Side-chain replacements in a minibinder against Bacillus subtilis Soj

The target was the sporulation initiation inhibitor protein Soj from Bacillus subtilis.

Target sequence: MGKIIAITNQKGGVGKTTTSVNLGACLAYIGKRVLLVDIDPQGNATSGLGIEKADVEQCVYDILVDDADVIDIIKATTVENLDVIPATIQLAGAEIELVPTISREVRLKRALEAVKQNYDYIIIDCPPSLGLLTINALTASDSVVIPVQCEYYALEGLSQLLNTVRLVQKHLNTDLMIEGVLLTMLDARTNLGIQVIEEVKKYFRDKVYKTVIPRNVRLSEAPSHGKPIILYDPRSRGAEVYLDLAKEVAANG

Starting binder sequence: SEERLRDLLRLYFEYMFEFYGGTFDGVDLSDMDLDNMTLDELLDVFDSAAENSPQVSAEVLYNFLMQ

Predicted starting complex, target first:
Amino acid sequence: MGKIIAITNQKGGVGKTTTSVNLGACLAYIGKRVLLVDIDPQGNATSGLGIEKADVEQCVYDILVDDADVIDIIKATTVENLDVIPATIQLAGAEIELVPTISREVRLKRALEAVKQNYDYIIIDCPPSLGLLTINALTASDSVVIPVQCEYYALEGLSQLLNTVRLVQKHLNTDLMIEGVLLTMLDARTNLGIQVIEEVKKYFRDKVYKTVIPRNVRLSEAPSHGKPIILYDPRSRGAEVYLDLAKEVAANG
Amino acid sequence: SEERLRDLLRLYFEYMFEFYGGTFDGVDLSDMDLDNMTLDELLDVFDSAAENSPQVSAEVLYNFLMQ
């Protein structure tokens, strides 16, 4: 039975899409069958996997709005065992077009039921918002991974995200859990990064992953080449730490 | 049409108000007269919600739905 993990934080630039792409690729690299669902209208996970958005004829929009068959939309990637449901800018329309529809919160959940048994992990790259697309992702998910950038304001806005998770837990998905908090973009040369780690661990305790993602130029470059870090620079620190994260996620089941 | 987009945006903010109970993405919806707002006013609210969280701009939304 596949485990569905939403990668979400409404704060931009915290490593959400980098984590979605590279955790997915690294889980696939260690032998798991992985589906990445890009539900961000910007489509950065889609392009980060080398899929040209202009060439995408059907995407996750068609699944949510038009009940398109998920099997017809899934694309293989250049990473063995990693498939993707792509996103395009059409998803901006889905955010508001879904509101008057029947079952507007559970559209993604129902669509993924058809393919859940084919994968060990389904990873959903959420938009950086707390709207209906994010509500669909959380309603479909078993758990949430929350990337938090190691900076002075790291916990700012997190209460809004946690409130959204609580509301989804209460009304739509009682089994939804926080899988973990992932600290990202650590600059180990400053005491500020260490102080942020300690503060986040104090608040989230054992929910904080042991793996911490460093600030890394290769991770920042990889998306422009359409490759996950393990293909772009397999010997980089970024590749090493995302492999460590994948092993940590897989050990938790 | 612009009338369709206005109606969809009104329904969207009504839903978010009901789901969140007042404030959505940093925007306080409780003080808004959604039934009487123009399309331009609703698009401005949409962009205001984006200021604290990156998302698709109201211009992109308008262009997509008005094609």

All structures and binding outcomes described here were computed predictions, not measurements.

The first mutant carried L11Q in binder helix 1, where the leucine only grazed target V99 and P100. The replacement was predicted to be neutral, and the starting design remained the running best. Glutamine brushed the same residues just as lightly, which suggested that leucine had contributed little there.

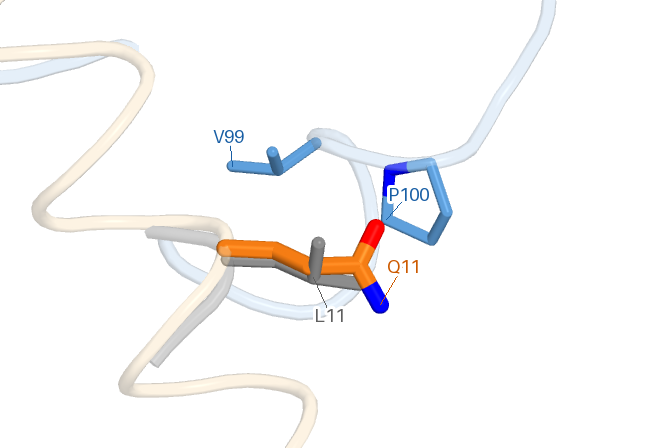
L11Q beside target V99 and P100, with the old side chain in gray, the new one in orange and target residues in blue. Only one of the repeated predictions is pictured each time, with dashes for its possible hydrogen bonds; the text follows the consensus of the predictions, so the two can differ.

Next came F19Y, also in helix 1, at a phenylalanine that rested against target I135 and L167. This was predicted to be strongly deleterious. The mutant could not be placed reliably on Soj, so its contacts were unknown. Since tyrosine adds only a hydroxyl, a plausible cause was the cost of burying a polar group in a hydrophobic site.

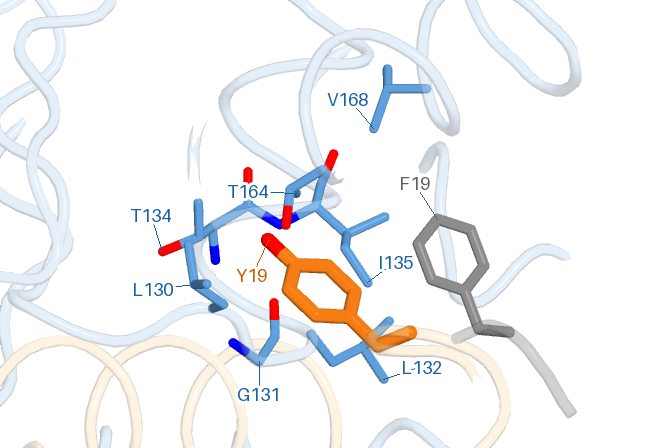
F19Y laid onto the earlier design's pose, with target residues including L132, I135, T164 and V168.

S53R changed a helix 2 serine that hydrogen-bonded to the backbone of target Q10 and lay against P128. The prediction was neutral, and the serine stayed. Arginine traded those contacts for packing against target S129, apparently an even exchange.

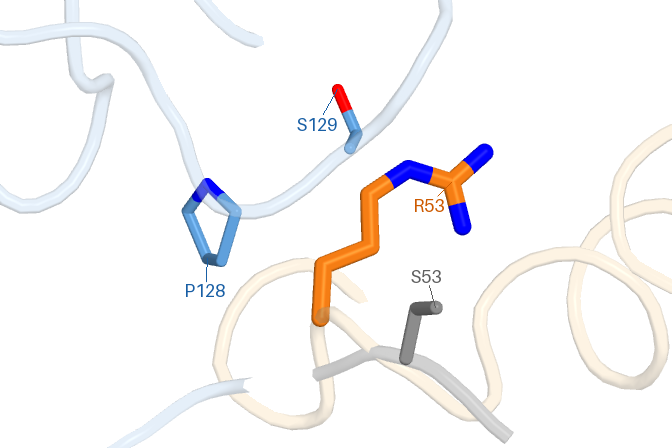
S53R near target P128 and S129, with the old binder laid onto the new pose.

In helix 3, F64V replaced a ring that contacted target Y61, Q90 and G93. It was predicted to be beneficial and became the running best. Valine sat against target I89 and Q90, while binder S53 lost its hydrogen bond to target Q10. A compact, branched side chain may have fitted this helical surface more comfortably than the ring.

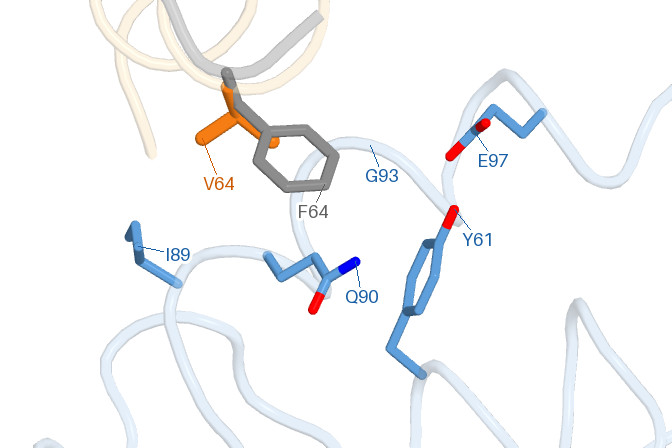
F64V among target Y61, I89, Q90, G93 and E97.

R4E and F19L were then combined in helix 1. The arginine had formed a salt bridge with target E97, and the phenylalanine had touched target I135 and L167. Together they were predicted to be strongly deleterious. Binder E4 made no lasting contact, whereas L19 kept the ring's partners. Elsewhere, binder Y12 lost its hydrogen bond to target E95, and binder M16 and F24 came away from target L132 and L130, respectively. Charge repulsion, poorer filling of the hydrophobic site, or both could have been responsible.

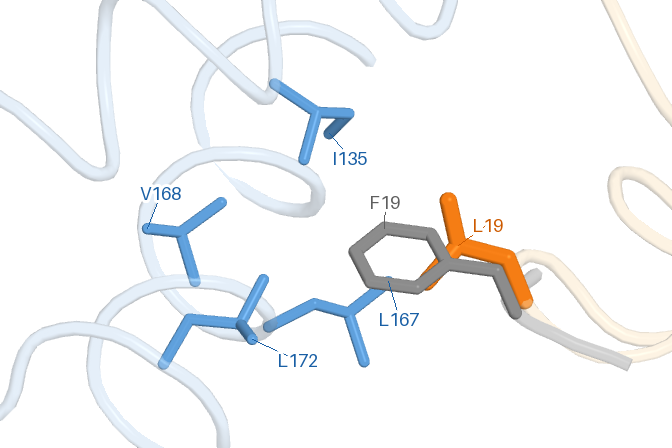
F19L with target I135, L167, V168 and L172.

Another mutant paired Y20Q with V64L. The tyrosine, in helix 1, hydrogen-bonded to target T164 and the L130 backbone while leaning on T164 and L167; the valine touched target I89 and Q90. The predicted effect was deleterious. Glutamine retained only the backbone bond, and leucine only the I89 contact. Binder F19 and D25 gained some packing, but the R4 salt bridge and the contact of binder F24 with target L130 disappeared. Losing the tyrosine ring may have mattered, although neither replacement was tried alone.

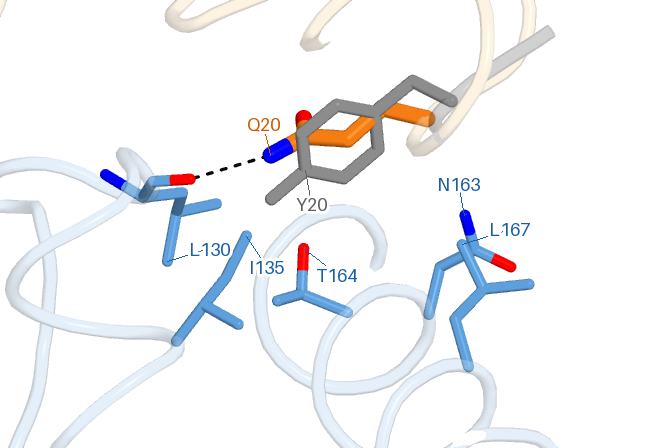
Y20Q with target L130, I135, N163, T164 and L167.

L65E put an acid in helix 3, where leucine lay across target G93, I96 and E97. It came out neutral in the prediction and was not kept. Glutamate still reached I96 and E97, but brought its charge close to the latter, and both the R4 salt bridge and the contact of binder L9 with target I96 were lost. The contacts did not explain why this was tolerated.

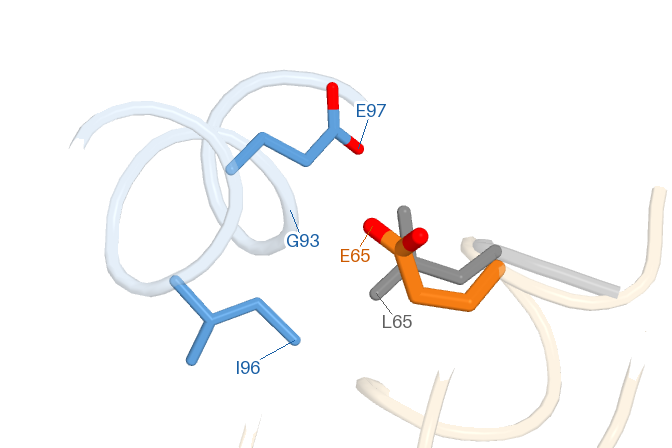
L65E facing target G93, I96 and E97.

Y20W was tried together with N52S. The tyrosine had bridged target L130, T164 and L167, while the helix 2 asparagine had no consistent partner. This pair was predicted to be deleterious. Tryptophan contacted target L130, I135 and T164 and hydrogen-bonded to T164, but lacked the bond to the L130 backbone; serine merely skimmed target Q10. Binder Y12 also lost its bond to target E95, and binder F24 its contact with target L130. The larger ring may have unsettled its neighbors, though a role for N52S could not be excluded.

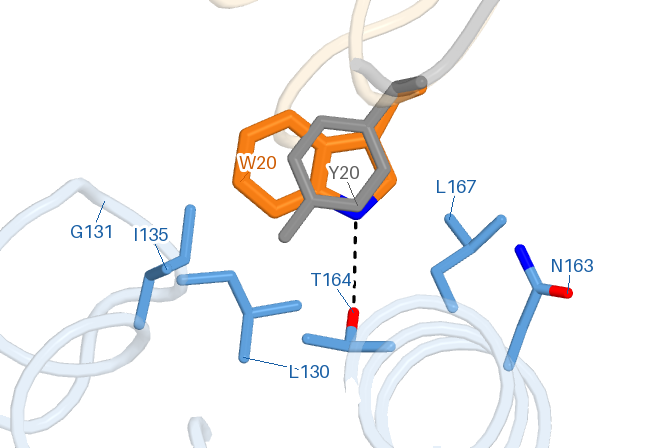
Y20W with target residues including L130, I135, T164 and L167.

The next mutant combined F24M with V64F. Binder F24, in a loop, covered target L130 and G131, and binder V64 met target I89 and Q90. A strongly deleterious effect was predicted. Methionine found no stable contact, the restored F64 touched target Q90 and G93, and binder P54 lost its packing with target G12 and P128. Phenylalanine had already ranked below valine at position 64, and uncovering the target loop probably added to that cost.

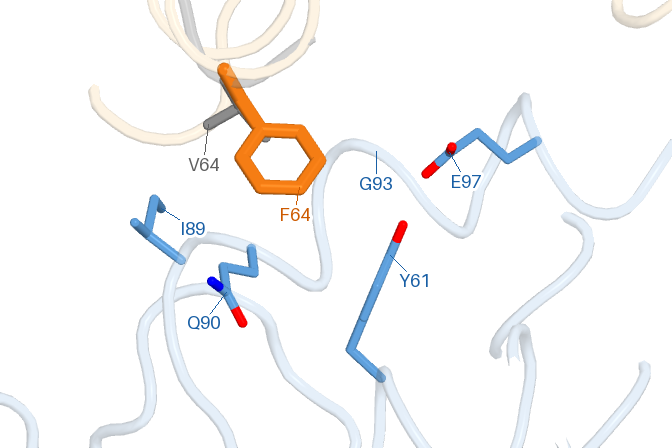
V64F among target Y61, I89, Q90, G93 and E97.

L11Q then reappeared alongside Y15E. Binder L11 had only glancing contact with target V99 and P100, but Y15, a turn further along helix 1, lay against target V99, R104, E105 and L132 and hydrogen-bonded to E105. The mutant was predicted to be strongly deleterious, and no trustworthy bound arrangement emerged. Because L11Q alone had been neutral in the starting design, Y15E was the likelier cause: it removed a broad ring and would have placed an acid beside target E105.

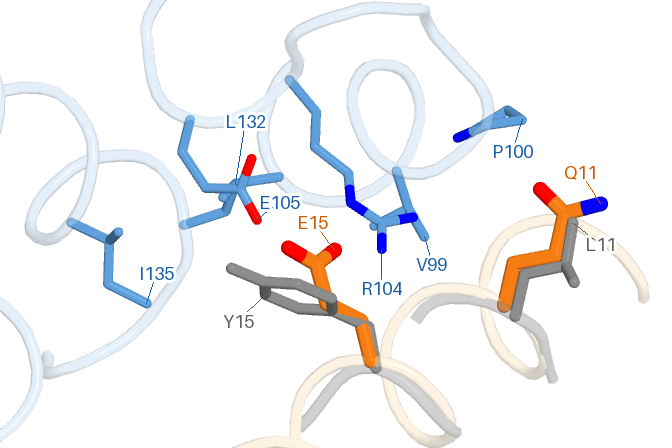
Y15E and L11Q laid onto the earlier design's pose, near target V99, P100, R104, E105 and L132.

F46W enlarged a helix 2 residue that had no persistent contact with Soj. The replacement was predicted to be beneficial and joined F64V in the running best. Tryptophan reached target E95 and I96, presumably because the larger ring spanned a gap that phenylalanine could not. Binder D25 also gained hydrogen bonds to target S129 and the L130 backbone, while binder P54 eased away from target P128, so some of the benefit may have been indirect.

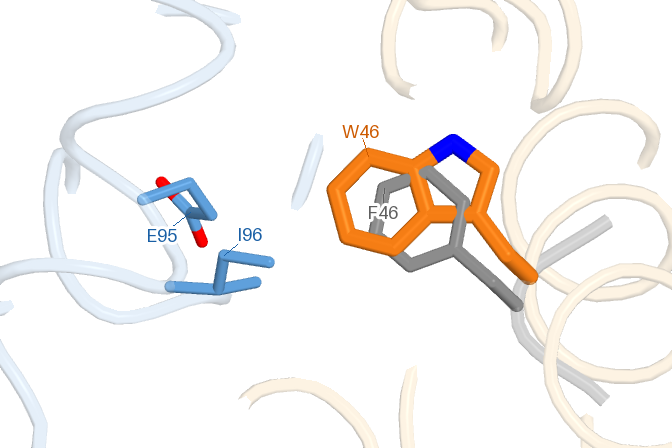
F46W beside target E95 and I96.

L65E was repeated on this background, where the leucine still touched target G93, I96 and E97. Again the predicted result was neutral, and leucine was retained. Glutamate stayed against I96 and E97 despite the like charge, and binder R4 and L9 lost the same contacts as before. The R4 salt bridge therefore seemed dispensable, at least in this setting.

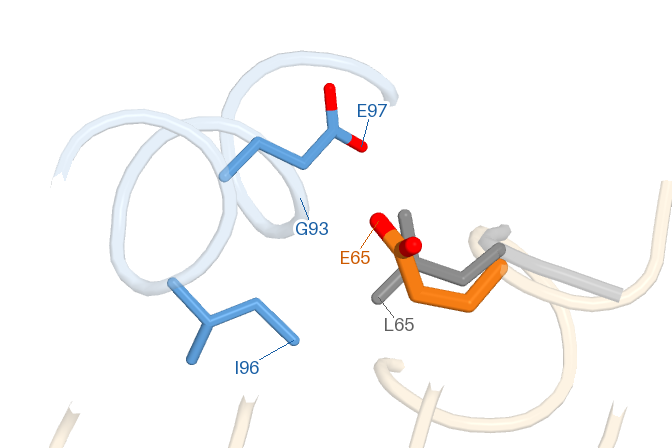
L65E with target G93, I96 and E97.

L8V shortened a helix 1 side chain that spanned target I96, E97 and P100. It was predicted to be deleterious. Valine reached only I96 and the R4 salt bridge was lost, although binder P54 regained target P128. Since that bridge had been lost without penalty in the L65E mutants, the shorter reach of valine was the more convincing explanation.

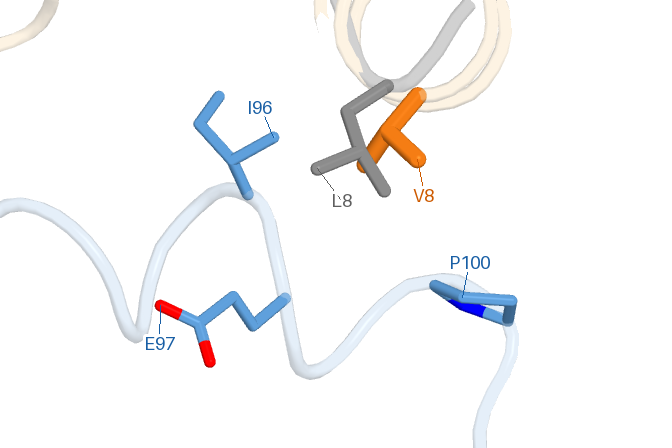
L8V next to target I96, E97 and P100.

L11M and P54G came together. Both old residues made only faint contact, the leucine with target V99 and P100 and the loop proline with target Q10, G12 and P128. The combination was predicted to be beneficial, and both were carried into the running best. Methionine settled against target P100, while glycine just brushed P128. Binder S53 gained target S129, and binder V56 moved from target A92 to Q42. Methionine's reach or a more flexible loop could have helped, but their shares could not be separated.

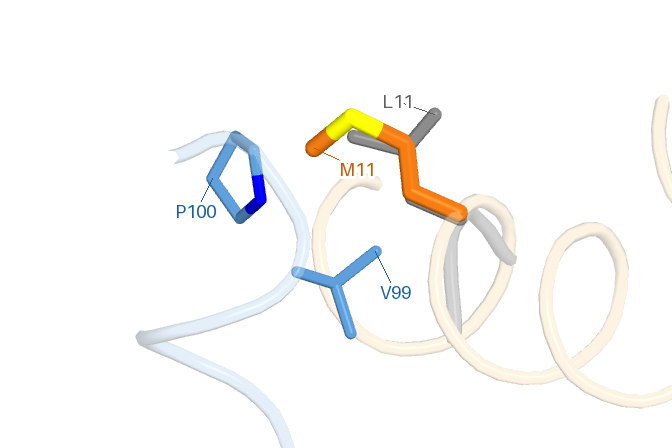
L11M beside target V99 and P100.

S53K replaced the serine that now rested on target S129. The prediction was deleterious. Lysine only skirted target Q10, G12 and P128, and binder D25 lost its hydrogen bond to S129, although it gained packing with target L130 and the binder G54 backbone bonded to target Q42. Arginine had been neutral here on the starting background while touching S129, so a looser hold on that residue seemed a better explanation than charge or length alone.

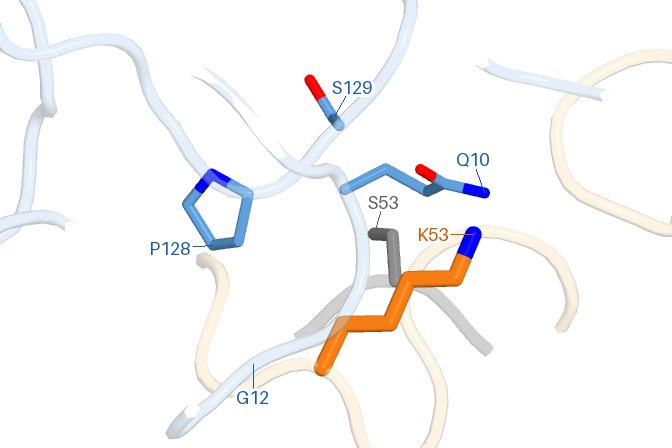
S53K with target Q10, G12, P128 and S129.

M11Q was next paired with D25L. The methionine had contacted target P100, and the loop aspartate had hydrogen-bonded to target S129 and the L130 backbone. Overall the mutant was predicted to be neutral, leaving the running best unchanged. Glutamine made little contact, and leucine lay against target Q10 and L130. Binder S53 left target S129, but backbone hydrogen bonds formed from binder G54 to target Q10 and P128 and from binder Q55 to P128, perhaps offsetting the losses.

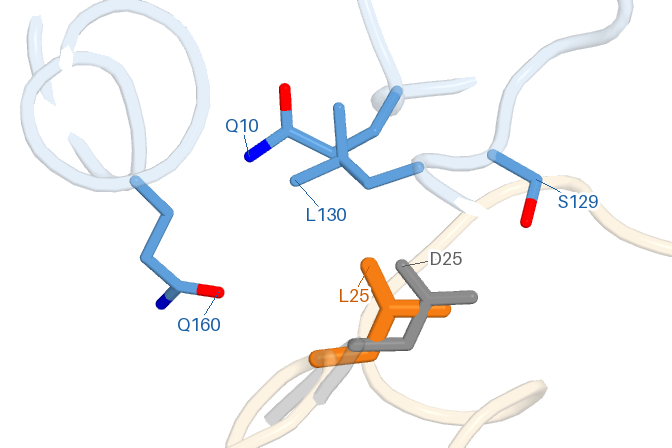
D25L with target Q10, S129, L130 and Q160.

F19W enlarged the helix 1 ring that sat against target I135 and L167. It was predicted to be neutral and was not adopted. Tryptophan kept those partners and added target V168 and L172, so more contact did not automatically help. The site evidently had room, which supported the hydroxyl, rather than size, as the trouble with tyrosine.

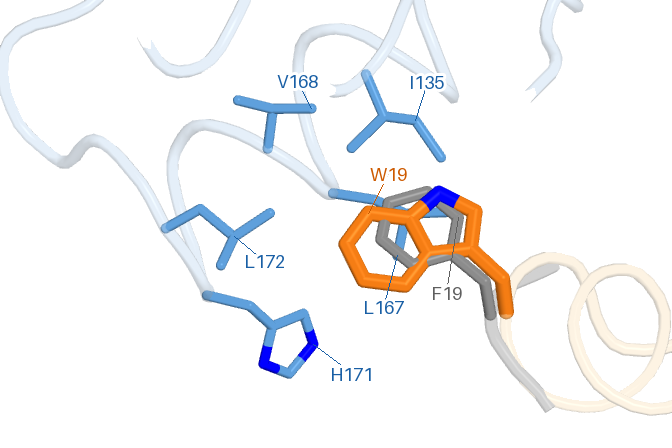
F19W among target I135, L167, V168, H171 and L172.

S53T added a methyl group to the serine lying against target S129. This too was neutral in the prediction, so serine stayed. Threonine kept S129, added target P128 and made a backbone hydrogen bond with target G12, while the binder G54 backbone bonded to target Q42. The result fitted the idea that replacements here were tolerated when they contacted S129.

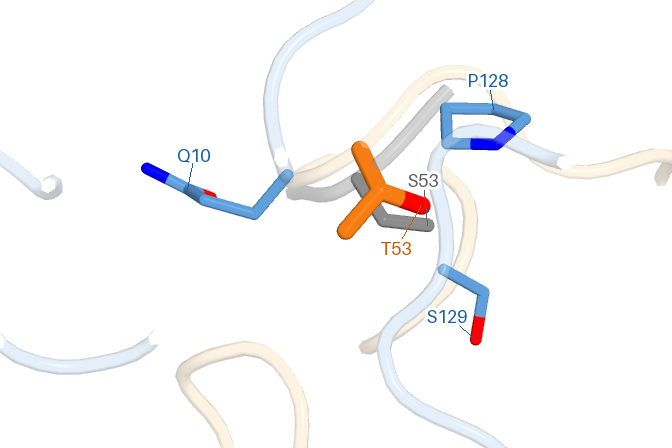
S53T near target Q10, P128 and S129.

The best design overall carried L11M, F46W, P54G and F64V. Together these were predicted to be strongly beneficial relative to the start, and the interface was modelled with confidence.

Final binder sequence: SEERLRDLLRMYFEYMFEFYGGTFDGVDLSDMDLDNMTLDELLDVWDSAAENSGQVSAEVLYNVLMQ

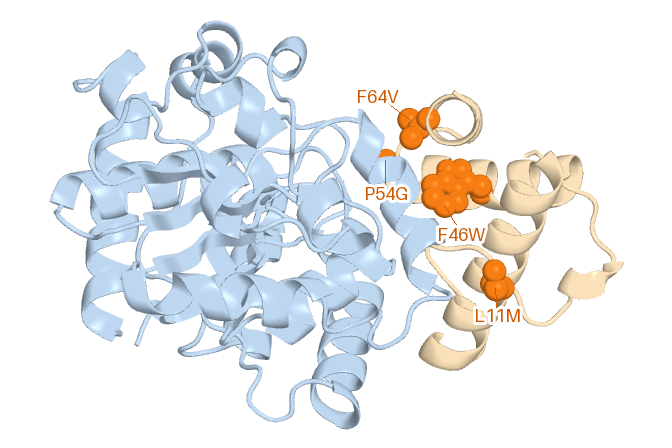
The whole final complex, with Soj in pale blue, the binder in pale orange and side chains that differ from the start as orange spheres.

The predictions favored a largely hydrophobic, aromatic face on binder helix 1. That meant leucine's reach at position 8 for target I96 and P100, a large ring without a hydroxyl at 19 for target I135 and L167, and tyrosines at 15 and 20 that both packed and hydrogen-bonded, to target E105 and to T164 and the L130 backbone, respectively. Binder F24 covered target L130 and G131, although the evidence for positions 15, 20 and 24 came only from paired replacements. Binder Y12 and M16 also lined the interface but were never varied.

Elsewhere, the predictions preferred tryptophan at 46 to reach target E95 and I96, compact valine at 64 against target I89 and Q90, and methionine at 11 together with glycine at 54. Binder position 65 tolerated glutamate, and 53 accepted side chains that contacted target S129. They disfavored tyrosine at 19, valine at 8, lysine at 53, phenylalanine at 64, and the mutants that put an acid at 4 or 15, opposite the target's own glutamates.